A nanobody against the flagellar protein FliT from Gallaecimonas

The binder covers the N-terminal end of FliT: a short, proline-rich stretch, one face of the helix that follows it, and an arginine, a histidine and a threonine on a neighbouring helical segment.

The target sequence, which may be one domain of the protein: MTPPLKVQIDALARTLLASAKAREWLALARHDQTTAKLLDSLKPVPAELTAALANLKRAHQEAMALAEAEKQRLSGQINHVRDNQEGLRAYRQMEEIA

The starting nanobody, 123 residues long: QVQLVESGGGLVQAGGSLRLSCTASGRTENIVVVAWFRQAPGKERDRVSAIILIDGFTWYHDSVKGRFTISRDNAKNTVYLQMNSLKPEDTAVYYCAAGEDPLWDSESDFDYWGQGTQVTVSS

The two are predicted to dock like this:
Amino acid sequence: MTPPLKVQIDALARTLLASAKAREWLALARHDQTTAKLLDSLKPVPAELTAALANLKRAHQEAMALAEAEKQRLSGQINHVRDNQEGLRAYRQMEEIA
Amino acid sequence: QVQLVESGGGLVQAGGSLRLSCTASGRTENIVVVAWFRQAPGKERDRVSAIILIDGFTWYHDSVKGRFTISRDNAKNTVYLQMNSLKPEDTAVYYCAAGEDPLWDSESDFDYWGQGTQVTVSS
């Protein structure tokens, strides 16, 4: 009668990855919280779930890596904008001389 | 905020068919799972079927497997439950529920609920 927990763990793994690939960062954060709550409820860990939980861990790690990569990409874009502040510096220098 | 509206319930003879619809409106972009529950008189509400919207994975309670089919039309924000070979024991109020996480173990896993639609299967 209860849906297999293994199936739900596998669905959570797919959802974590899908959210990260879609850059849905708030959804990813929600799913991360759900993952933490689920893992807390599985103490001790049932032996039949070991493979599903390993897959969830891999999916979670991959999702976090995608989030980190996007953070690094955005940081690079922000630095590029800062490097192109020559116009703003020129205006500031004009104001200081005047 | 999401609103769910069920339709398609009614009275049908045993062996007949009905199609239930669940249409979502509002901020539906975060919905990940849609499920059908049912509650027969004097019984607890129980899971019937679920669909994970990101990849189309479907789950069915053993009592309806082979007779019921859950499907979706993303363009219409609608999930369907096709109910074939209906039996008197399928008589219940059917509820559509939606969740922002892909869990469907209990009622508490779902964030939004429809009003319910009555399905009555006569002998």

Numbering runs sequentially along each chain, with no antibody scheme. The nanobody's CDR3 lies across the target's Q8, A11, L12 and T15 and reaches R30, H31 and T34, while CDR2 runs from target P3 to R14. Every structure and outcome here is a model's prediction, untested by experiment. Each round makes replacements in the nanobody and is compared with the working design, the best one so far.

Round 1 tries D101→L in CDR3, and the model finds the nanobody far less likely to bind. D101 forms a salt bridge with target R30 and hydrogen bonds with H31 and T34. Leucine is similar in size but its side chain can do neither, which may be why no reliable pose emerges.

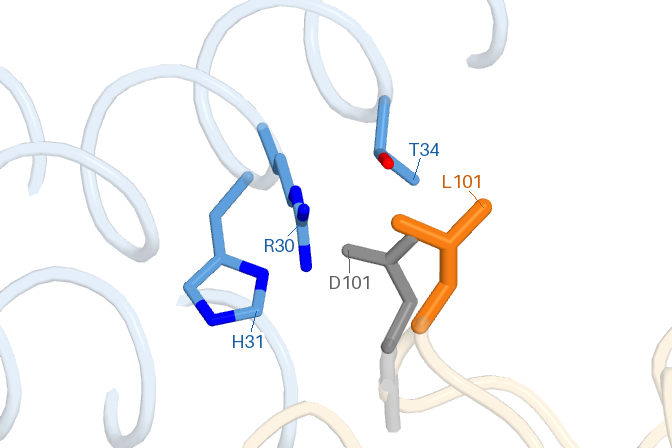
D101→L near target R30, H31 and T34, with the old side chain gray, the new one orange and target residues blue. Here and below, any dashes link polar atoms that lie close in one sampled model; only those that persist from model to model count as bonds in the text.

Round 2 pairs P102→L with D105→W in CDR3, lowering the predicted chance of binding. P102 rests on target A11, L12 and T15, and the backbone of D105 hydrogen-bonds to Q8. With both enlarged, the model cannot place the nanobody with confidence, and either replacement could be responsible.

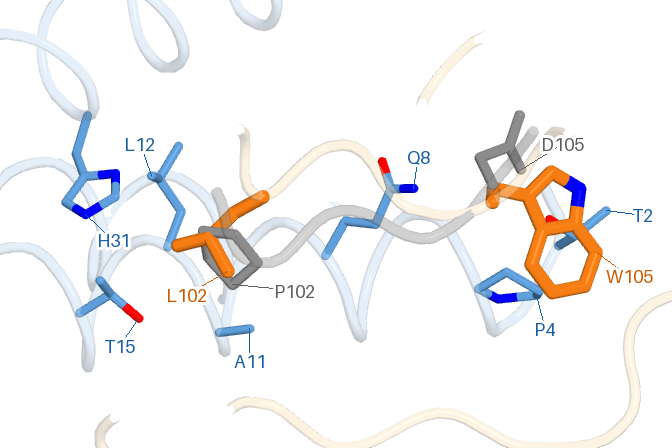
P102→L and D105→W near target Q8, A11, L12 and T15.

In round 3, I54→F in CDR2 makes binding far more likely, by the model. Isoleucine lies against target R14 alone, whereas phenylalanine also reaches T15 and A18. The broad ring probably covers more of the helix surface. F54 joins the working design.

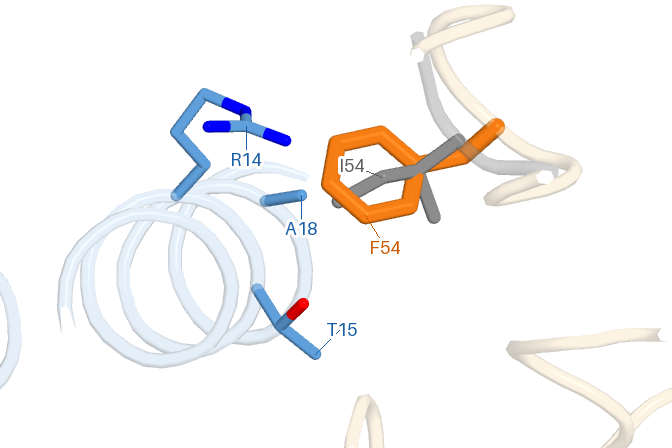
I54→F beside target R14, T15 and A18.

Round 4 brings D105→S, and the model rates the result more likely to bind. In the working design, D105 now only grazes target T2, P3 and Q8. Serine hydrogen-bonds to Q8 through both backbone and side chain, so a small, neutral hydroxyl seems to suit that amide. S105 is kept.

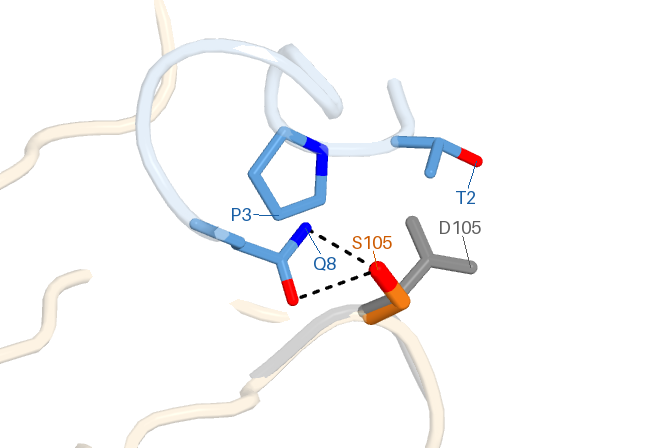
D105→S beside target T2, P3 and Q8.

With W104→Y in CDR3, round 5 gives a design far less likely to bind, according to the model. Tryptophan spans target P3, V7, Q8 and A11. Tyrosine retains P3, Q8 and the backbone hydrogen bond to Q8, but its smaller ring leaves V7 and A11, a plausible cause of the drop.

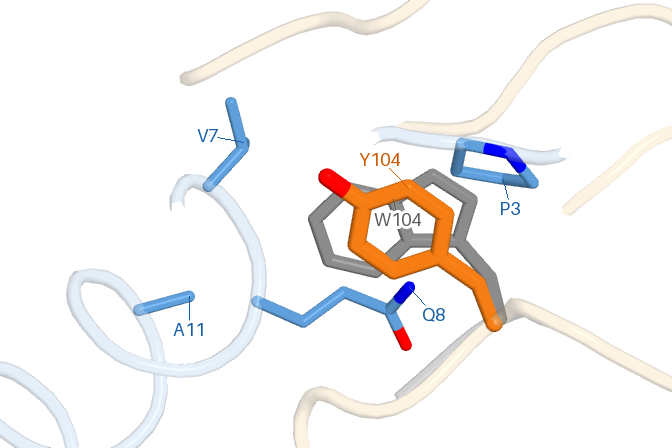
W104→Y among target P3, V7, Q8 and A11.

Round 6 combines F57→K in CDR2 with the same W104→Y, and binding is predicted to be more likely. F57 lies against target V7 and R14, while lysine merely brushes V7. Y104 makes the same contacts as in round 5. The nanobody's W59 gains target P4, but its V32 loses T15, and F54 loses T15 and A18. Comparing the two rounds shows that K57 makes the difference when Y104 is present, though these contacts do not explain why. Both replacements carry forward.

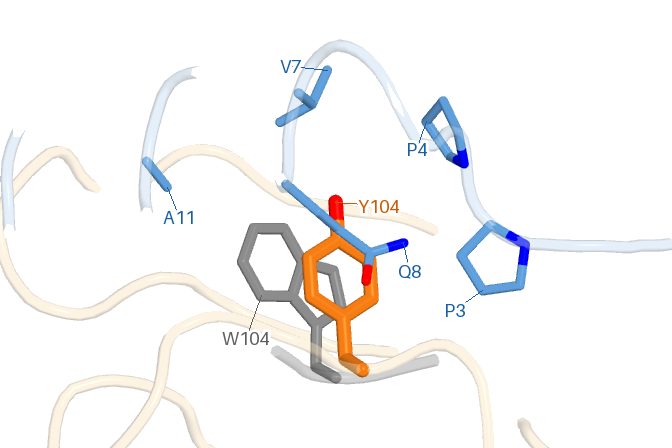
W104→Y, one of the two replacements, near target P3, P4, V7, Q8 and A11.

Round 7 makes D101→E and D111→S in CDR3, and the modelled likelihood of binding falls sharply. Both aspartates form salt bridges with target R30. The longer glutamate keeps the hydrogen bonds to H31 and T34 but misses R30, and serine makes no lasting contact. The nanobody's E100 also stops resting against the arginine, although its N30 moves in. Lost charge pairing is the probable cost, but it cannot be divided between the replacements.

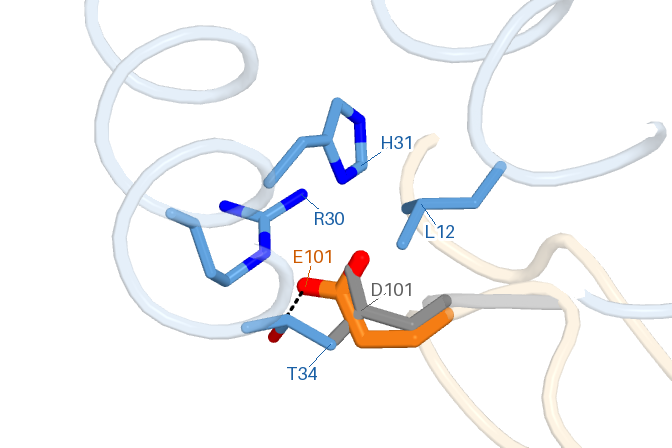
D101→E, one of the two replacements, near target R30, H31 and T34.

Y104→L, in round 8, leaves the nanobody much less likely to bind in the model. Leucine preserves the backbone hydrogen bond to target Q8 but not the ring's packing against P3 and Q8. The nanobody's R47 loses P3 and L103 loses Q8, though F54 regains T15. The ring seems to support its neighbours' contacts as well as its own.

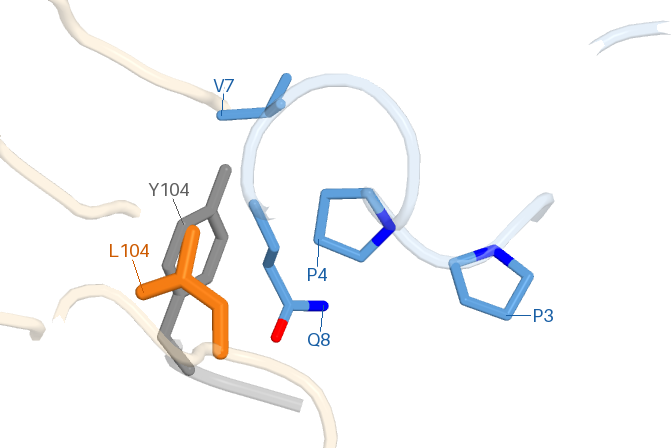
Y104→L near target P3, P4, V7 and Q8.

Round 9 joins D101→E to Y104→V, and the model again judges binding far less likely. E101 holds target H31 and T34 without the R30 salt bridge, and valine keeps only the backbone bond to Q8. The nanobody's W59, E100 and S105 also give up contacts, and new ones from its N30, V32 and D46 evidently do not compensate. Either replacement could account for the loss.

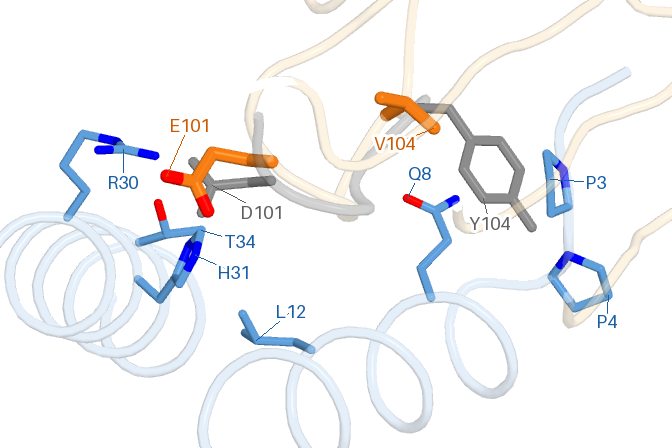
D101→E and Y104→V with target P3, Q8, R30, H31 and T34.

Round 10 tests S105→W, which the model makes far less likely to bind. Tryptophan reaches target T2 and P4 and forms a backbone hydrogen bond to Q8, but serine's side-chain bond to Q8 disappears, as does the contact between nanobody R47 and target P3. Added bulk appears a poor trade for that polar contact.

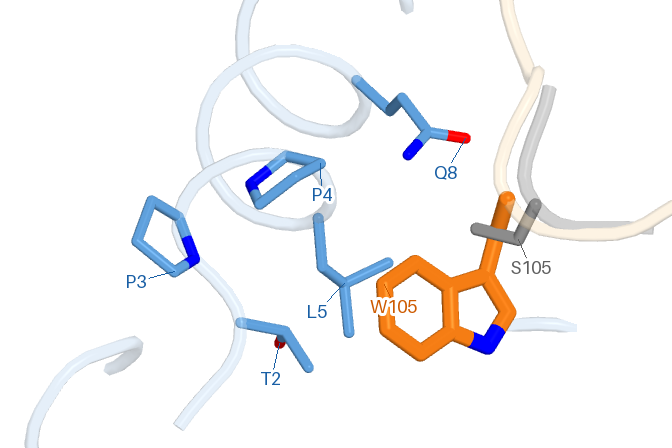
S105→W near target T2, P3, P4 and Q8.

For Y104→I in round 11, the predicted chance of binding is much lower. Isoleucine retains packing and the backbone bond at target Q8, yet both it and nanobody R47 lose P3. Gains by I52 on target A11 and F54 on T15 fall short. As with leucine, a branched chain seems unable to replace a flat ring against the proline.

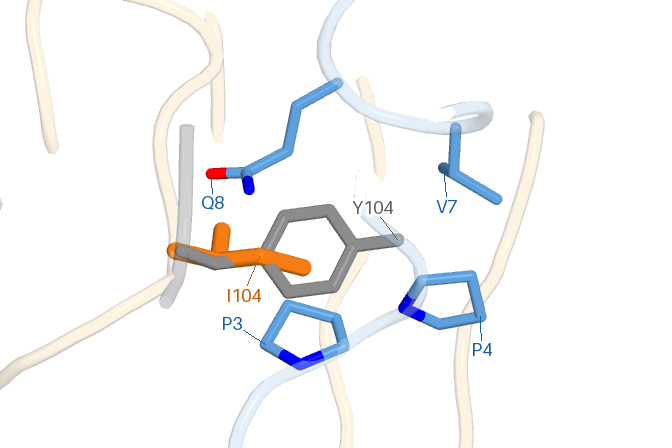
Y104→I near target P3, P4, V7 and Q8.

Round 12 introduces D55→Y in CDR2 with P102→E, and the nanobody is far less likely to bind, by the model. No dependable pose is found. The pair removes a salt bridge to target R14 and puts a charge where proline meets the largely nonpolar patch of A11, L12 and T15, so there are two possible causes.

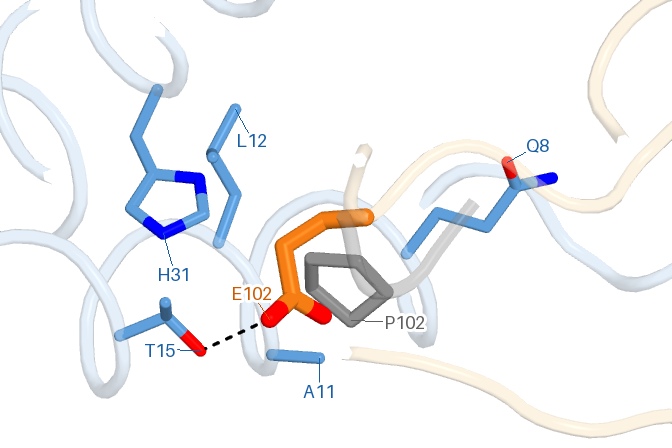
P102→E, one of the two replacements, near target A11, L12 and T15.

D101→W follows in round 13, with binding predicted to be far less likely. The model settles on no clear arrangement. Tryptophan removes the charge that pairs with target R30 and probably crowds the polar site that aspartate occupies between R30, H31 and T34.

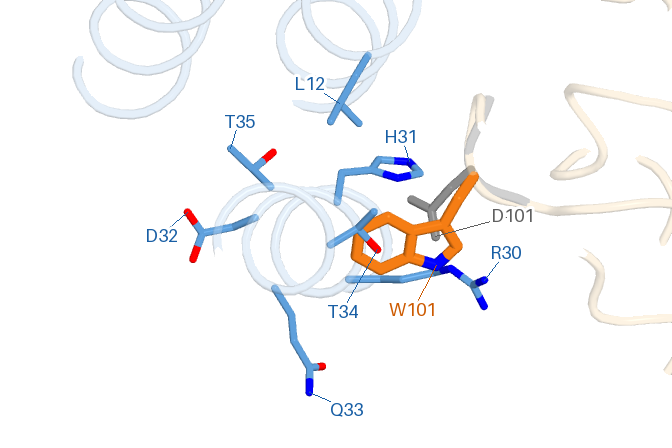
D101→W laid onto the earlier design's pose, near target R30, H31 and T34.

In round 14, I52→F in CDR2 sharply cuts the modelled likelihood of binding. I52 only skims target V7 and A11, yet with phenylalanine the pose becomes uncertain. Such light contacts do not explain the result, although there may simply be no room for a ring.

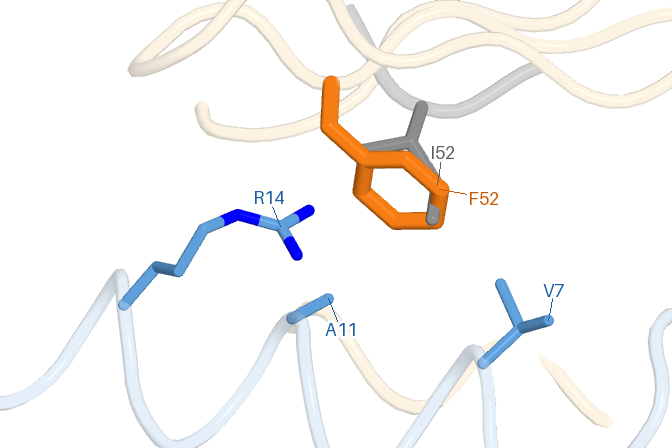
I52→F near target V7, A11 and R14.

Round 15 makes W59→E in CDR2, and the model considers this design much less likely to bind. Tryptophan lies against target P3 and P4, while glutamate touches only P3. Framework residue R47 gains a hydrogen bond to the backbone of target M1, but that apparently cannot replace an aromatic face against the prolines.

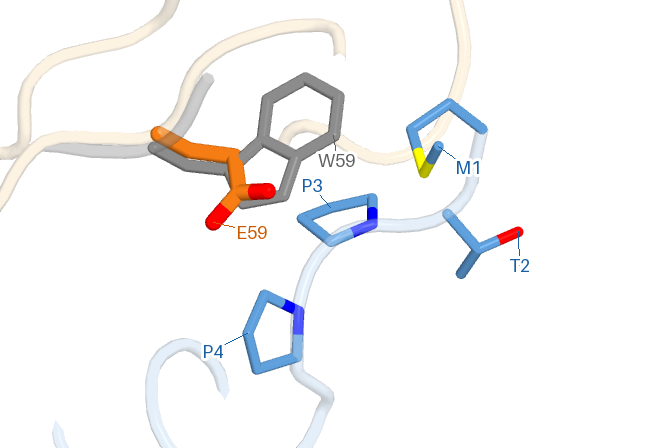
W59→E beside target M1, T2, P3 and P4.

After D55→S in round 16, the nanobody is about as likely to bind as before, by the model. The salt bridge to target R14 gives way to a faint touch, suggesting that this charge pair contributes little. The working design keeps D55.

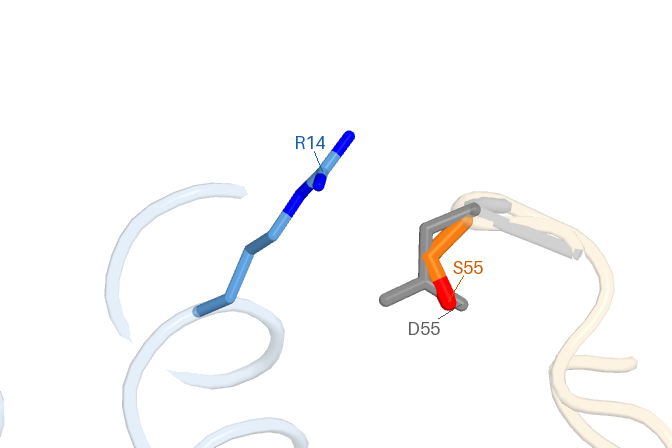
D55→S beside target R14.

Round 17 tries P102→I, and predicted binding becomes far less likely. Proline fits against target A11, L12 and T15, whereas the isoleucine variant cannot be placed reliably. Since isoleucine is also nonpolar, proline's compact shape or its restraint on the CDR3 backbone is probably what matters.

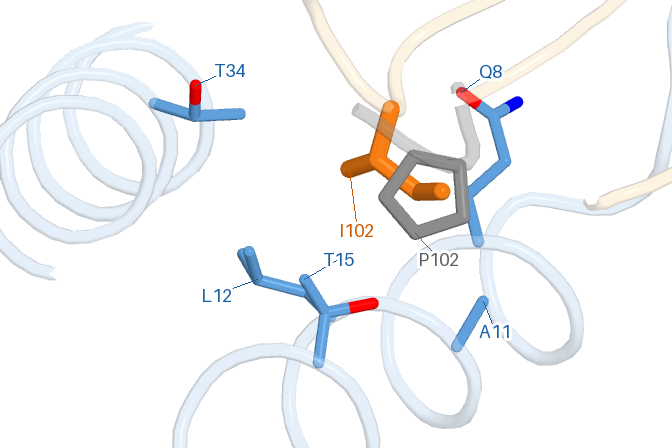
P102→I near target A11, L12 and T15.

Round 18 combines W59→L with Y104→V, and the model finds binding far less likely. Both original rings lie against target P3, with W59 also covering P4 and Y104 covering Q8. Without them there is no trustworthy pose, though their separate shares are unknown.

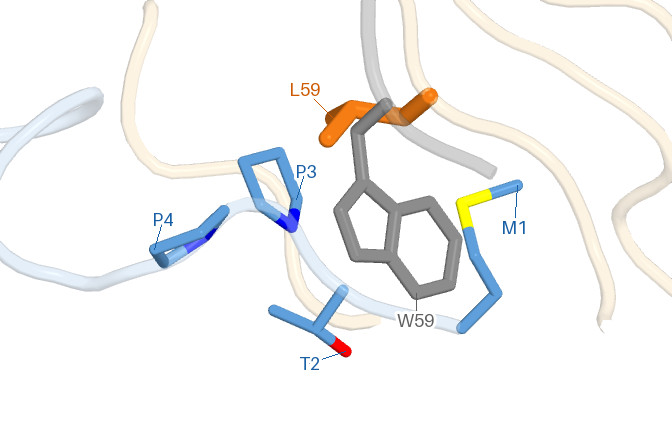
W59→L, one of the two replacements, near target M1, T2, P3 and P4.

The best design overall is the one from round 6, carrying I54→F, F57→K, W104→Y and D105→S. By the model, it is far more likely to bind than the starting nanobody, and its interface is predicted with confidence.

Its sequence: QVQLVESGGGLVQAGGSLRLSCTASGRTENIVVVAWFRQAPGKERDRVSAIILFDGKTWYHDSVKGRFTISRDNAKNTVYLQMNSLKPEDTAVYYCAAGEDPLYSSESDFDYWGQGTQVTVSS

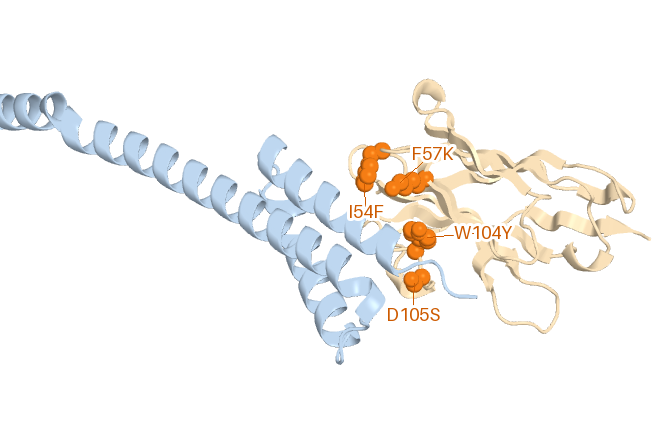
The whole final complex, with the target pale blue, the binder pale orange and side chains that differ from the start as orange spheres.

The predictions favor a binder that meets three parts of this target. Around target R30, H31 and T34, they favor aspartate at nanobody position 101, with E100 and D111 also pairing with the arginine. Along the first helix, they favor proline at 102 against A11, L12 and T15, phenylalanine at 54 against A11 and R14, and a small hydroxyl at 105 for Q8, which L103 also touches. At the target's P3 and P4, they favor aromatic rings at 59 and 104, with tyrosine at 104 coming out ahead only alongside K57. The salt bridge from D55 to target R14 appears dispensable. The predictions weigh against hydrophobic side chains at 101, giving up the proline at 102, aliphatic ones at 104, an acid at 59, and large rings at 52 or 105.